The target is the head-to-tail stopper from Brevibacillus: MPLVPMNNKITVYPALLDDEGNPKTDEWDRPVYGGPFSLRCRIQEKTKLVRAQTNQGGVHGVTSQEVVSSAQVLCDRLAPIGDQDRIEFTDELGRVHQYSPLAIEIKRNIGGKPILTEVAL

The starting binder is a 118-residue nanobody: EVQLVESGGGLVQPGRSLTLSCAASGFTVYNSLMGWYRQAPGKQRELVAAINIYGTDYADSVKGRFTISRDNAKNSIYLQMNSLRPEDTALYYCARRRYIDDLDNAVWGQGTQVTVSS

This is the structural model for those sequences.
């Protein structure tokens, strides 16, 4: 039984990464993504501070900073979303919203089983 | 072309260990939801272990004995299987998944046989 209803849908554009873990770019210096896919989820408007990583897979480790997130995406258990992916959501008015995840966290029960993946937008 | 190739299966005695390997091509395992699944004769294919960039999940029957891991440089995942039991006998598959429990829309390898027997 899912912990929350999954009544929303997002489109995930999975990042393609080079050997150093950086996003691959085309000849126009635009990020290259793999084939997009839909993912069922629950979108919640929720303001909170999250710790976002500022450099993923770079030459020197990762730095982080606190940023304000105004929306959360909840996905069931483990989800195929990385922090360098592009996420799209079409709202009730037909407007397309594009996001890069600010933070991703796995919520687990007391037994350590993943129950939700929470994506801060 | 997307491909997954499993290796490392074999015949082992109960209580021994094996390491399974899965080499991927055509996509990056680092930011994918990857899993090891197994299917014994007459049974449905079941999740053994899953991994993405943020964490892992294990079937209750293998937790504490099996460990899934990833090597990004080799674009590969592994399954370290310790304290093997006869009930672990199965054909083991590597997969890329959209949902951990949904066997549709997966990319599967050919499988590698693990047999645990005296």

The site centres on a target loop running from Arg77 to Asp85, with hydrophobic Leu78 and Pro80 between its charged ends. Around it lie the target's Leu17, a strand from Phe37 to Arg40, the pair Ile104 and Ile106, and Lys113. Numbering is sequential along each chain and follows no antibody scheme.

All structures and binding effects here are predicted, not measured. Each round is compared with the working design, the best variant up to that point.

## Round 1: position 31

On this prediction, arginine in place of Asn31 leaves binding about the same. The binder's asparagine, in CDR1, hydrogen-bonds to the backbone of target Ala15 and rests against Leu17. Arginine keeps the packing and loses the bond, while binder Ile100 picks up contact with target Leu78. Asparagine stays.

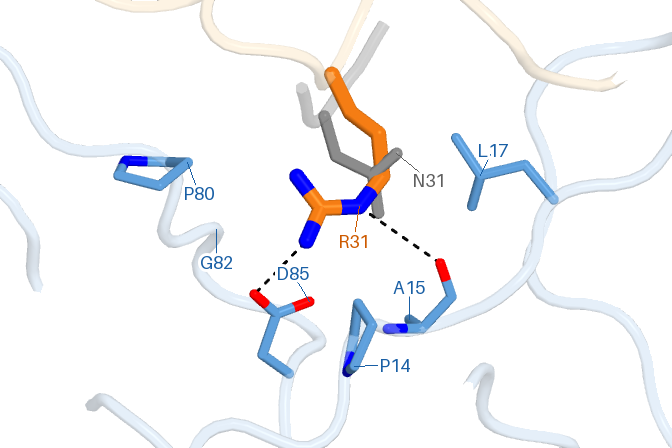
Arginine (orange) in place of Asn31 (gray), with target residues including Ala15, Leu17 and Asp85 in blue. In every panel, a dashed line is a polar contact in that particular model; some don't hold up in repeat predictions, and the text doesn't count them.

## Round 2: position 100

Arginine in place of Ile100 is predicted to be far worse. The isoleucine, in CDR3, lies against target Arg77, and the variant has no reliable bound structure. Bringing two positive charges together is a plausible cause.

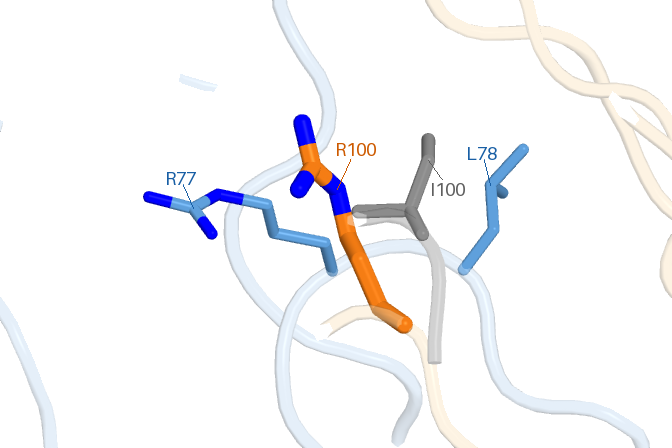
Arginine in place of Ile100, beside target Arg77 and Leu78.

## Round 3: position 99

Relative to the working design, arginine in place of Tyr99 is expected to bind far worse. Tyrosine contacts target Leu39 and hydrogen-bonds to the backbone of Arg40. The variant cannot be placed with confidence, perhaps because target Arg40 repels the new charge.

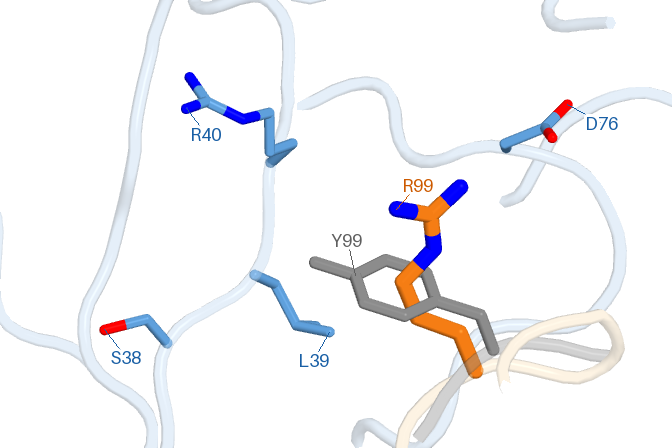
Arginine in place of Tyr99, near target Leu39, Arg40 and Asp76.

## Round 4: positions 50, 57 and 98

With tryptophan in place of Ala50, phenylalanine in place of Asp57 and glutamate in place of Arg98, predicted affinity falls sharply. Binder Ala50 only grazes target Leu78, Asp57 forms a salt bridge with target Lys113, and Arg98 leans on target Phe37. Losing the bridge could hurt, but with no trustworthy complex the three swaps cannot be untangled.

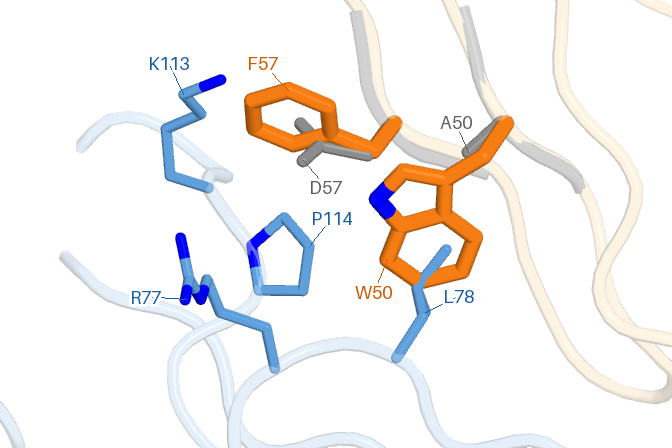
Phenylalanine in place of Asp57 and tryptophan in place of Ala50, overlaid on the earlier pose near target Leu78 and Lys113.

## Round 5: positions 33 and 101

As modelled, isoleucine in place of Leu33 and serine in place of Asp101 would make binding much weaker. The leucine sits on target Leu78 and Pro80, and the aspartate pairs with target Arg77. No convincing fit remains, and either the altered branching or the missing charge could be responsible.

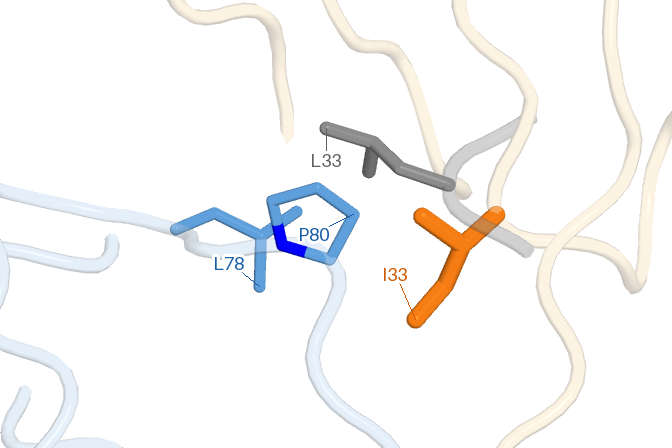
Isoleucine in place of Leu33, beside target Leu78 and Pro80.

## Round 6: positions 52 and 98

For tyrosine in place of Asn52 and methionine in place of Arg98, the computed verdict is far worse. The asparagine, in CDR2, hydrogen-bonds to the backbone of target Ala79, while the arginine meets target Phe37. A ring may be too bulky so near the target's backbone, though the uncertain structure cannot confirm this.

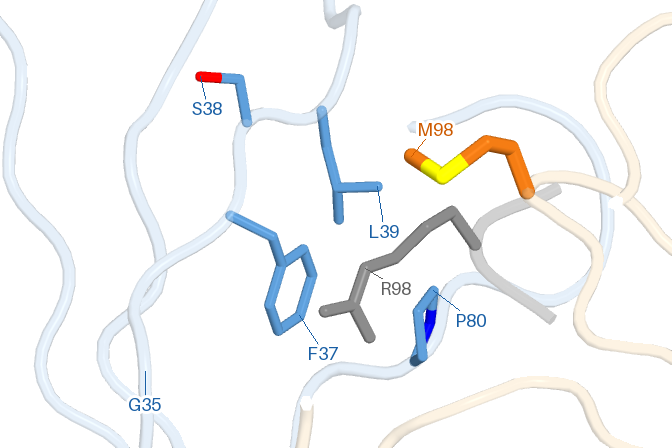
Methionine in place of Arg98, near target Phe37 and Pro80.

## Round 7: position 31

Against the working design, aspartate in place of Asn31 is predicted to bind far worse, with no dependable pose. Losing the bond to target Ala15 seems insufficient to explain it, since arginine loses that bond at no net cost. More likely, a negative charge is unwelcome near target Asp85.

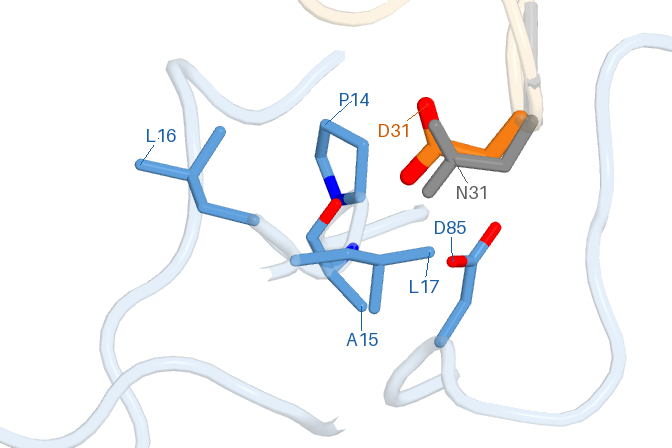
Aspartate in place of Asn31, overlaid on the earlier pose near target Ala15, Leu17 and Asp85.

## Round 8: positions 55 and 99

Valine in place of Gly55 and isoleucine in place of Tyr99 bring a large loss in predicted affinity. The glycine skims target Leu78, Ile106 and Arg108, and the tyrosine engages target Leu39 and Arg40. Valine might crowd or strain CDR2, or isoleucine might fit the strand poorly. The complex is too uncertain to tell.

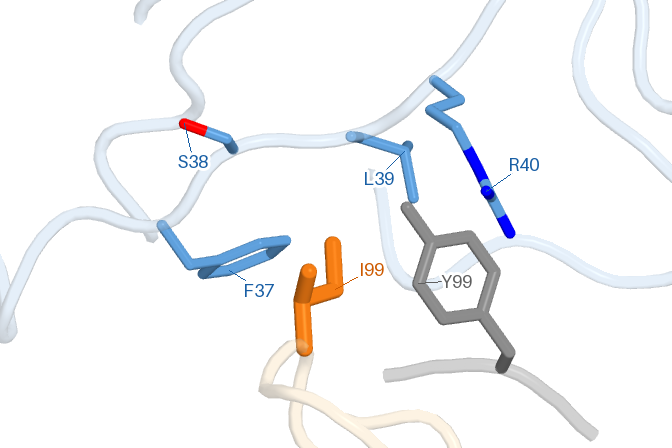
Isoleucine in place of Tyr99, overlaid on the earlier pose along target Phe37 to Arg40.

## Round 9: positions 28 and 52

On this prediction, tryptophan in place of Thr28 and phenylalanine in place of Asn52 would greatly weaken binding. The threonine hardly reaches target Leu17, so suspicion falls on the asparagine's hydrogen bond to target Ala79. With paired swaps and no settled pose, that remains an inference.

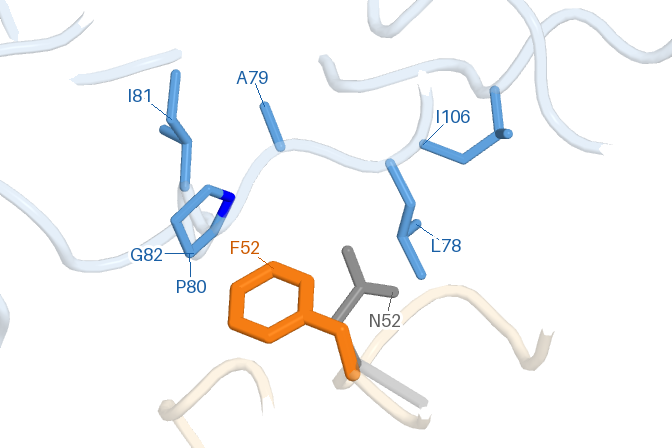
Phenylalanine in place of Asn52, beside target Leu78 to Gly82.

## Round 10: positions 28, 55 and 100

Proline in place of Thr28, aspartate in place of Gly55 and leucine in place of Ile100 are together computed to be far worse. Of the original residues, only the isoleucine makes substantial contact, with target Arg77. The other swaps might distort the binder's loops, but there are no reliable new contacts to explain the loss.

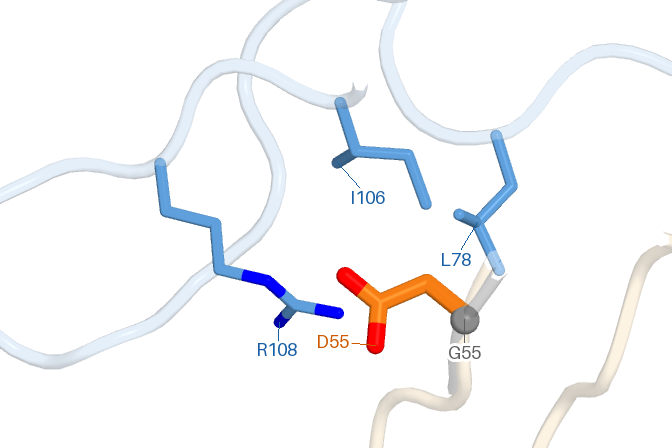
Aspartate in place of Gly55, overlaid on the earlier pose near target Leu78, Ile106 and Arg108.

## Round 11: positions 52, 54 and 98

A variant with aspartate in place of Asn52, threonine in place of Tyr54 and valine in place of Arg98 is expected to bind far worse. All three positions touch the target, with the tyrosine covering Ile104 and Ile106 and bonding to the backbone of Asp83. Threonine may be too short for that role, but no credible complex emerges to assign blame. The starting sequence is still the working design.

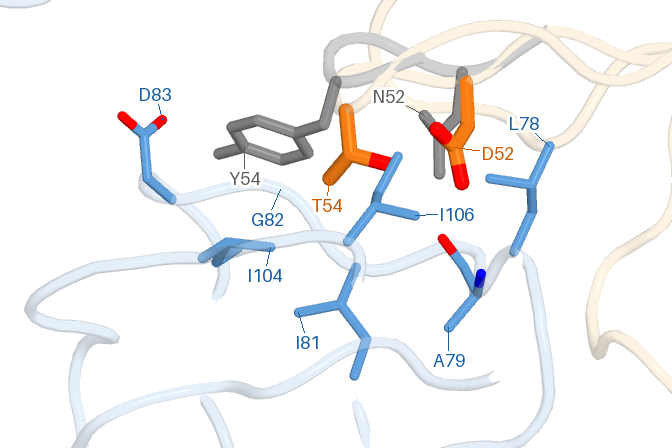
Threonine in place of Tyr54 and aspartate in place of Asn52, overlaid on the earlier pose near target Ala79, Asp83 and Ile104.

## Round 12: position 98

With leucine in place of Arg98, the binder shows a large gain in predicted affinity. Both side chains contact target Phe37, but leucine probably suits it better by offering a compact hydrophobic surface with no charge to bury. Elsewhere, binder Leu33 adds contact with target Ala79 and binder Asp57 gains a salt bridge to target Arg77, although binder Asp101 comes near the like charge of target Asp76. The swap is kept.

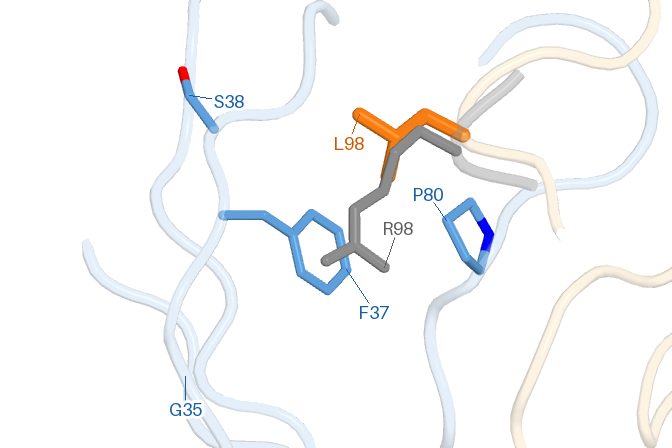
Leucine in place of Arg98, near target Phe37 and Pro80.

## Round 13: positions 54 and 100

As modelled, glutamine in place of Tyr54 and leucine in place of Ile100 would make binding stronger. Glutamine still lies against target Ile104 and Ile106, but the backbone hydrogen bond moves from target Asp83 to Ile81. Leucine retains the contact with target Arg77. These similar contacts do not reveal which swap helps, and both carry forward.

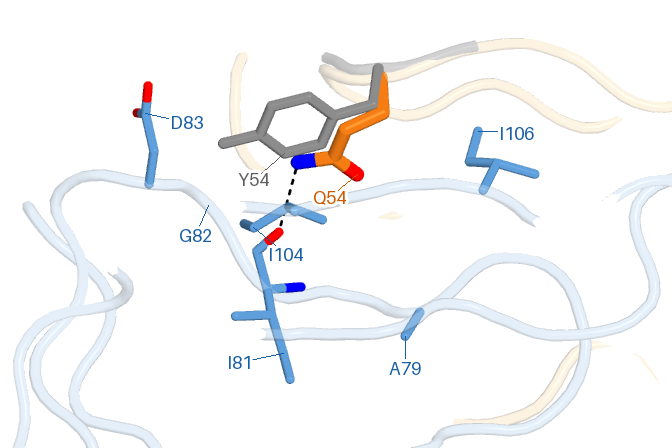
Glutamine in place of Tyr54, among target Ile81, Asp83, Ile104 and Ile106.

## Round 14: position 52

For phenylalanine in place of Asn52 alone, the predicted result is far worse. The asparagine nestles against target Leu78 and bonds to the backbone of Ala79, whereas the variant has no well-defined pose. Phenylalanine is larger and its side chain cannot make that bond, which suggests a need for a small polar residue.

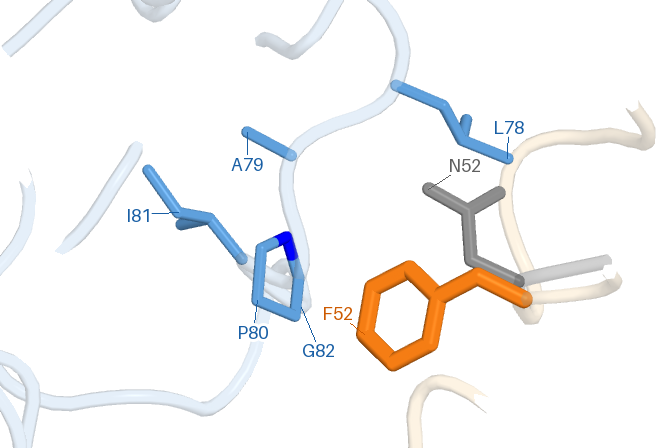
Phenylalanine in place of Asn52, near target Leu78, Ala79 and Pro80.

## Round 15: positions 31 and 99

Relative to the working design, arginine in place of Asn31 with glutamine in place of Tyr99 is expected to bind worse. Arginine trades target Ala15 and Leu17 for contact with Pro14 and a salt bridge to Asp85. Glutamine preserves the tyrosine's contacts with target Leu39 and Arg40. Since the arginine was neutral in round 1, the missing aromatic ring is the likelier cost, though the background has changed. Neither swap stays.

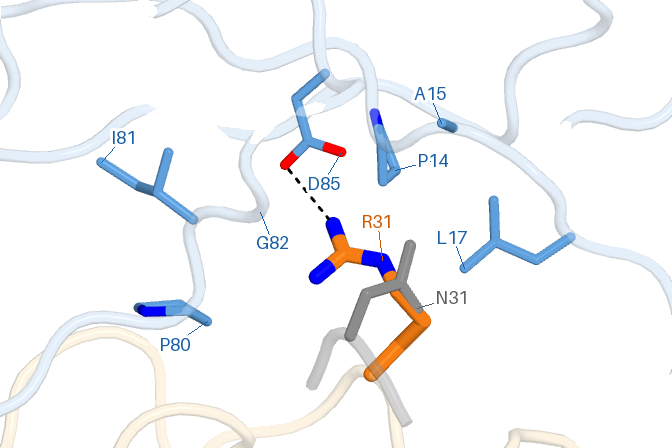
Arginine in place of Asn31, near target Pro14, Leu17 and Asp85.

## Round 16: positions 54 and 59

With tryptophan in place of both Gln54 and Ala59, predicted affinity drops. Binder Trp54 keeps the glutamine's contacts and adds target Gly82 and Asp83. Binder Ala59 just brushes target Lys113, and its replacement finds no stable partner. Binder Leu33 also loses target Ala79, hinting that the bulk disturbs the fit. Both swaps are set aside.

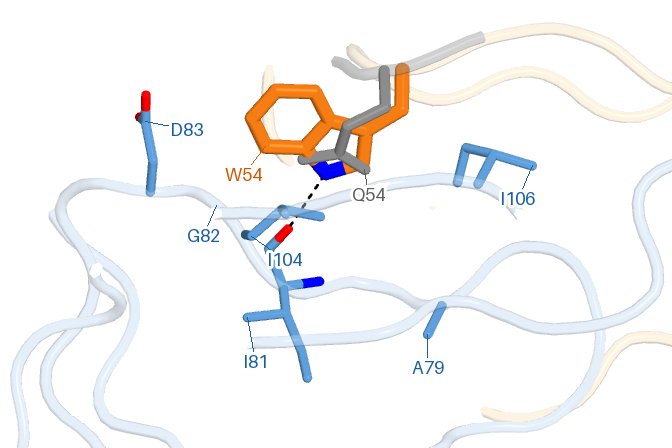
Tryptophan in place of Gln54, among target Ile81 to Asp83, Ile104 and Ile106.

## Round 17: position 97

On this prediction, valine in place of Arg97 makes little difference to binding. Either residue has only glancing contact with target Pro80, which may explain the tolerance. The working design is unchanged.

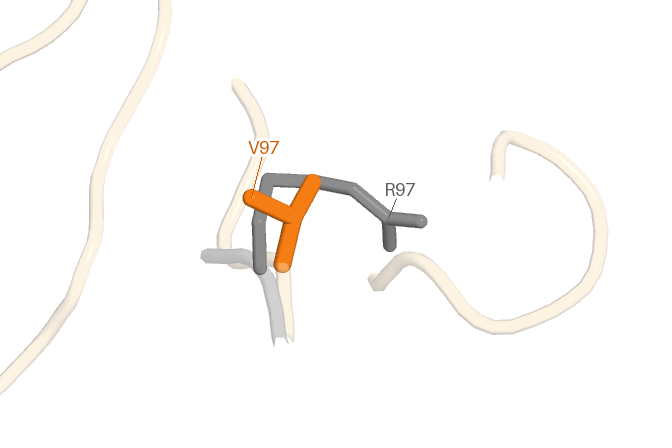
Valine in place of Arg97, with no target residue close enough to draw.

## Round 18: positions 53, 54 and 97

Arginine in place of Ile53, tyrosine in place of Gln54 and valine in place of Arg97 are together predicted to be better. Where isoleucine scarcely meets the target loop, arginine forms a salt bridge with its Asp83 and a hydrogen bond to its Gln84. Tyrosine exchanges the bond to target Ile81 for bonds to the backbone and side chain of Asp83, while covering Gly82, Ile104 and Ile106.

Valine remains peripheral, and binder Asp102 gains a salt bridge with target Arg40. The network around target Asp83 is a plausible source of the gain, though neither CDR2 swap is tested alone. All three swaps are kept.

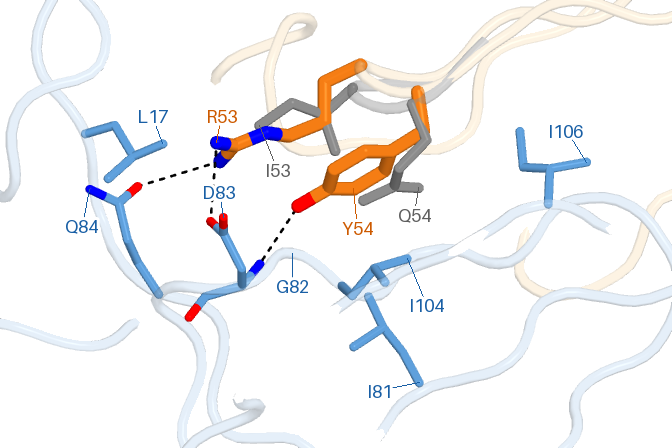
Tyrosine in place of Gln54 and arginine in place of Ile53, near target Asp83, Gln84, Ile104 and Ile106.

## What this target wants

The round 18 design is the best overall, predicted to bind far better than the start, from which it differs by Arg53, Val97, Leu98 and Leu100: EVQLVESGGGLVQPGRSLTLSCAASGFTVYNSLMGWYRQAPGKQRELVAAINRYGTDYADSVKGRFTISRDNAKNSIYLQMNSLRPEDTALYYCARVLYLDDLDNAVWGQGTQVTVSS

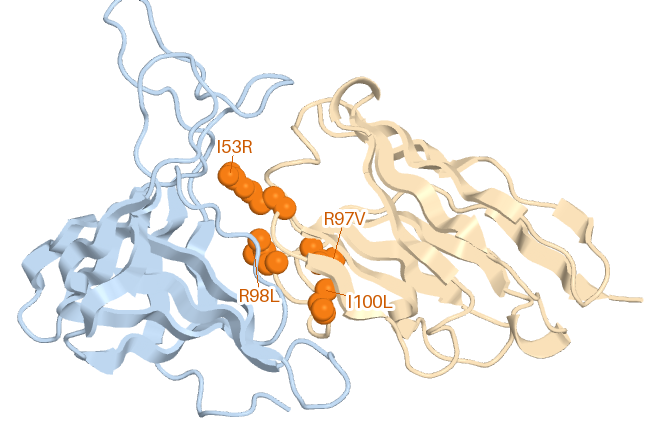
The final complex, with the target pale blue, the binder pale orange and side chains that differ from the start as orange spheres.

The predictions most clearly favor leucine at binder position 98, against target Phe37, and asparagine over an aromatic residue at 52, beside the backbone of target Ala79. They also favor tyrosine at 99, along target Leu39 and Arg40, and an aliphatic residue at 100, against target Arg77.

With less direct support, they favor binder Leu33 on the hydrophobic middle of the target loop, Arg53 facing target Asp83, and tyrosine or glutamine at 54 to combine packing with hydrogen bonding. Binder aspartates at 57, 101 and 102 complement the target's Lys113, Arg77 and Arg40.

The predictions argue against arginine at binder positions 99 and 100 and aspartate at 31, each of which would sit near a like charge. They also caution against adding bulk for its own sake, since touching more of the target does not always raise predicted affinity.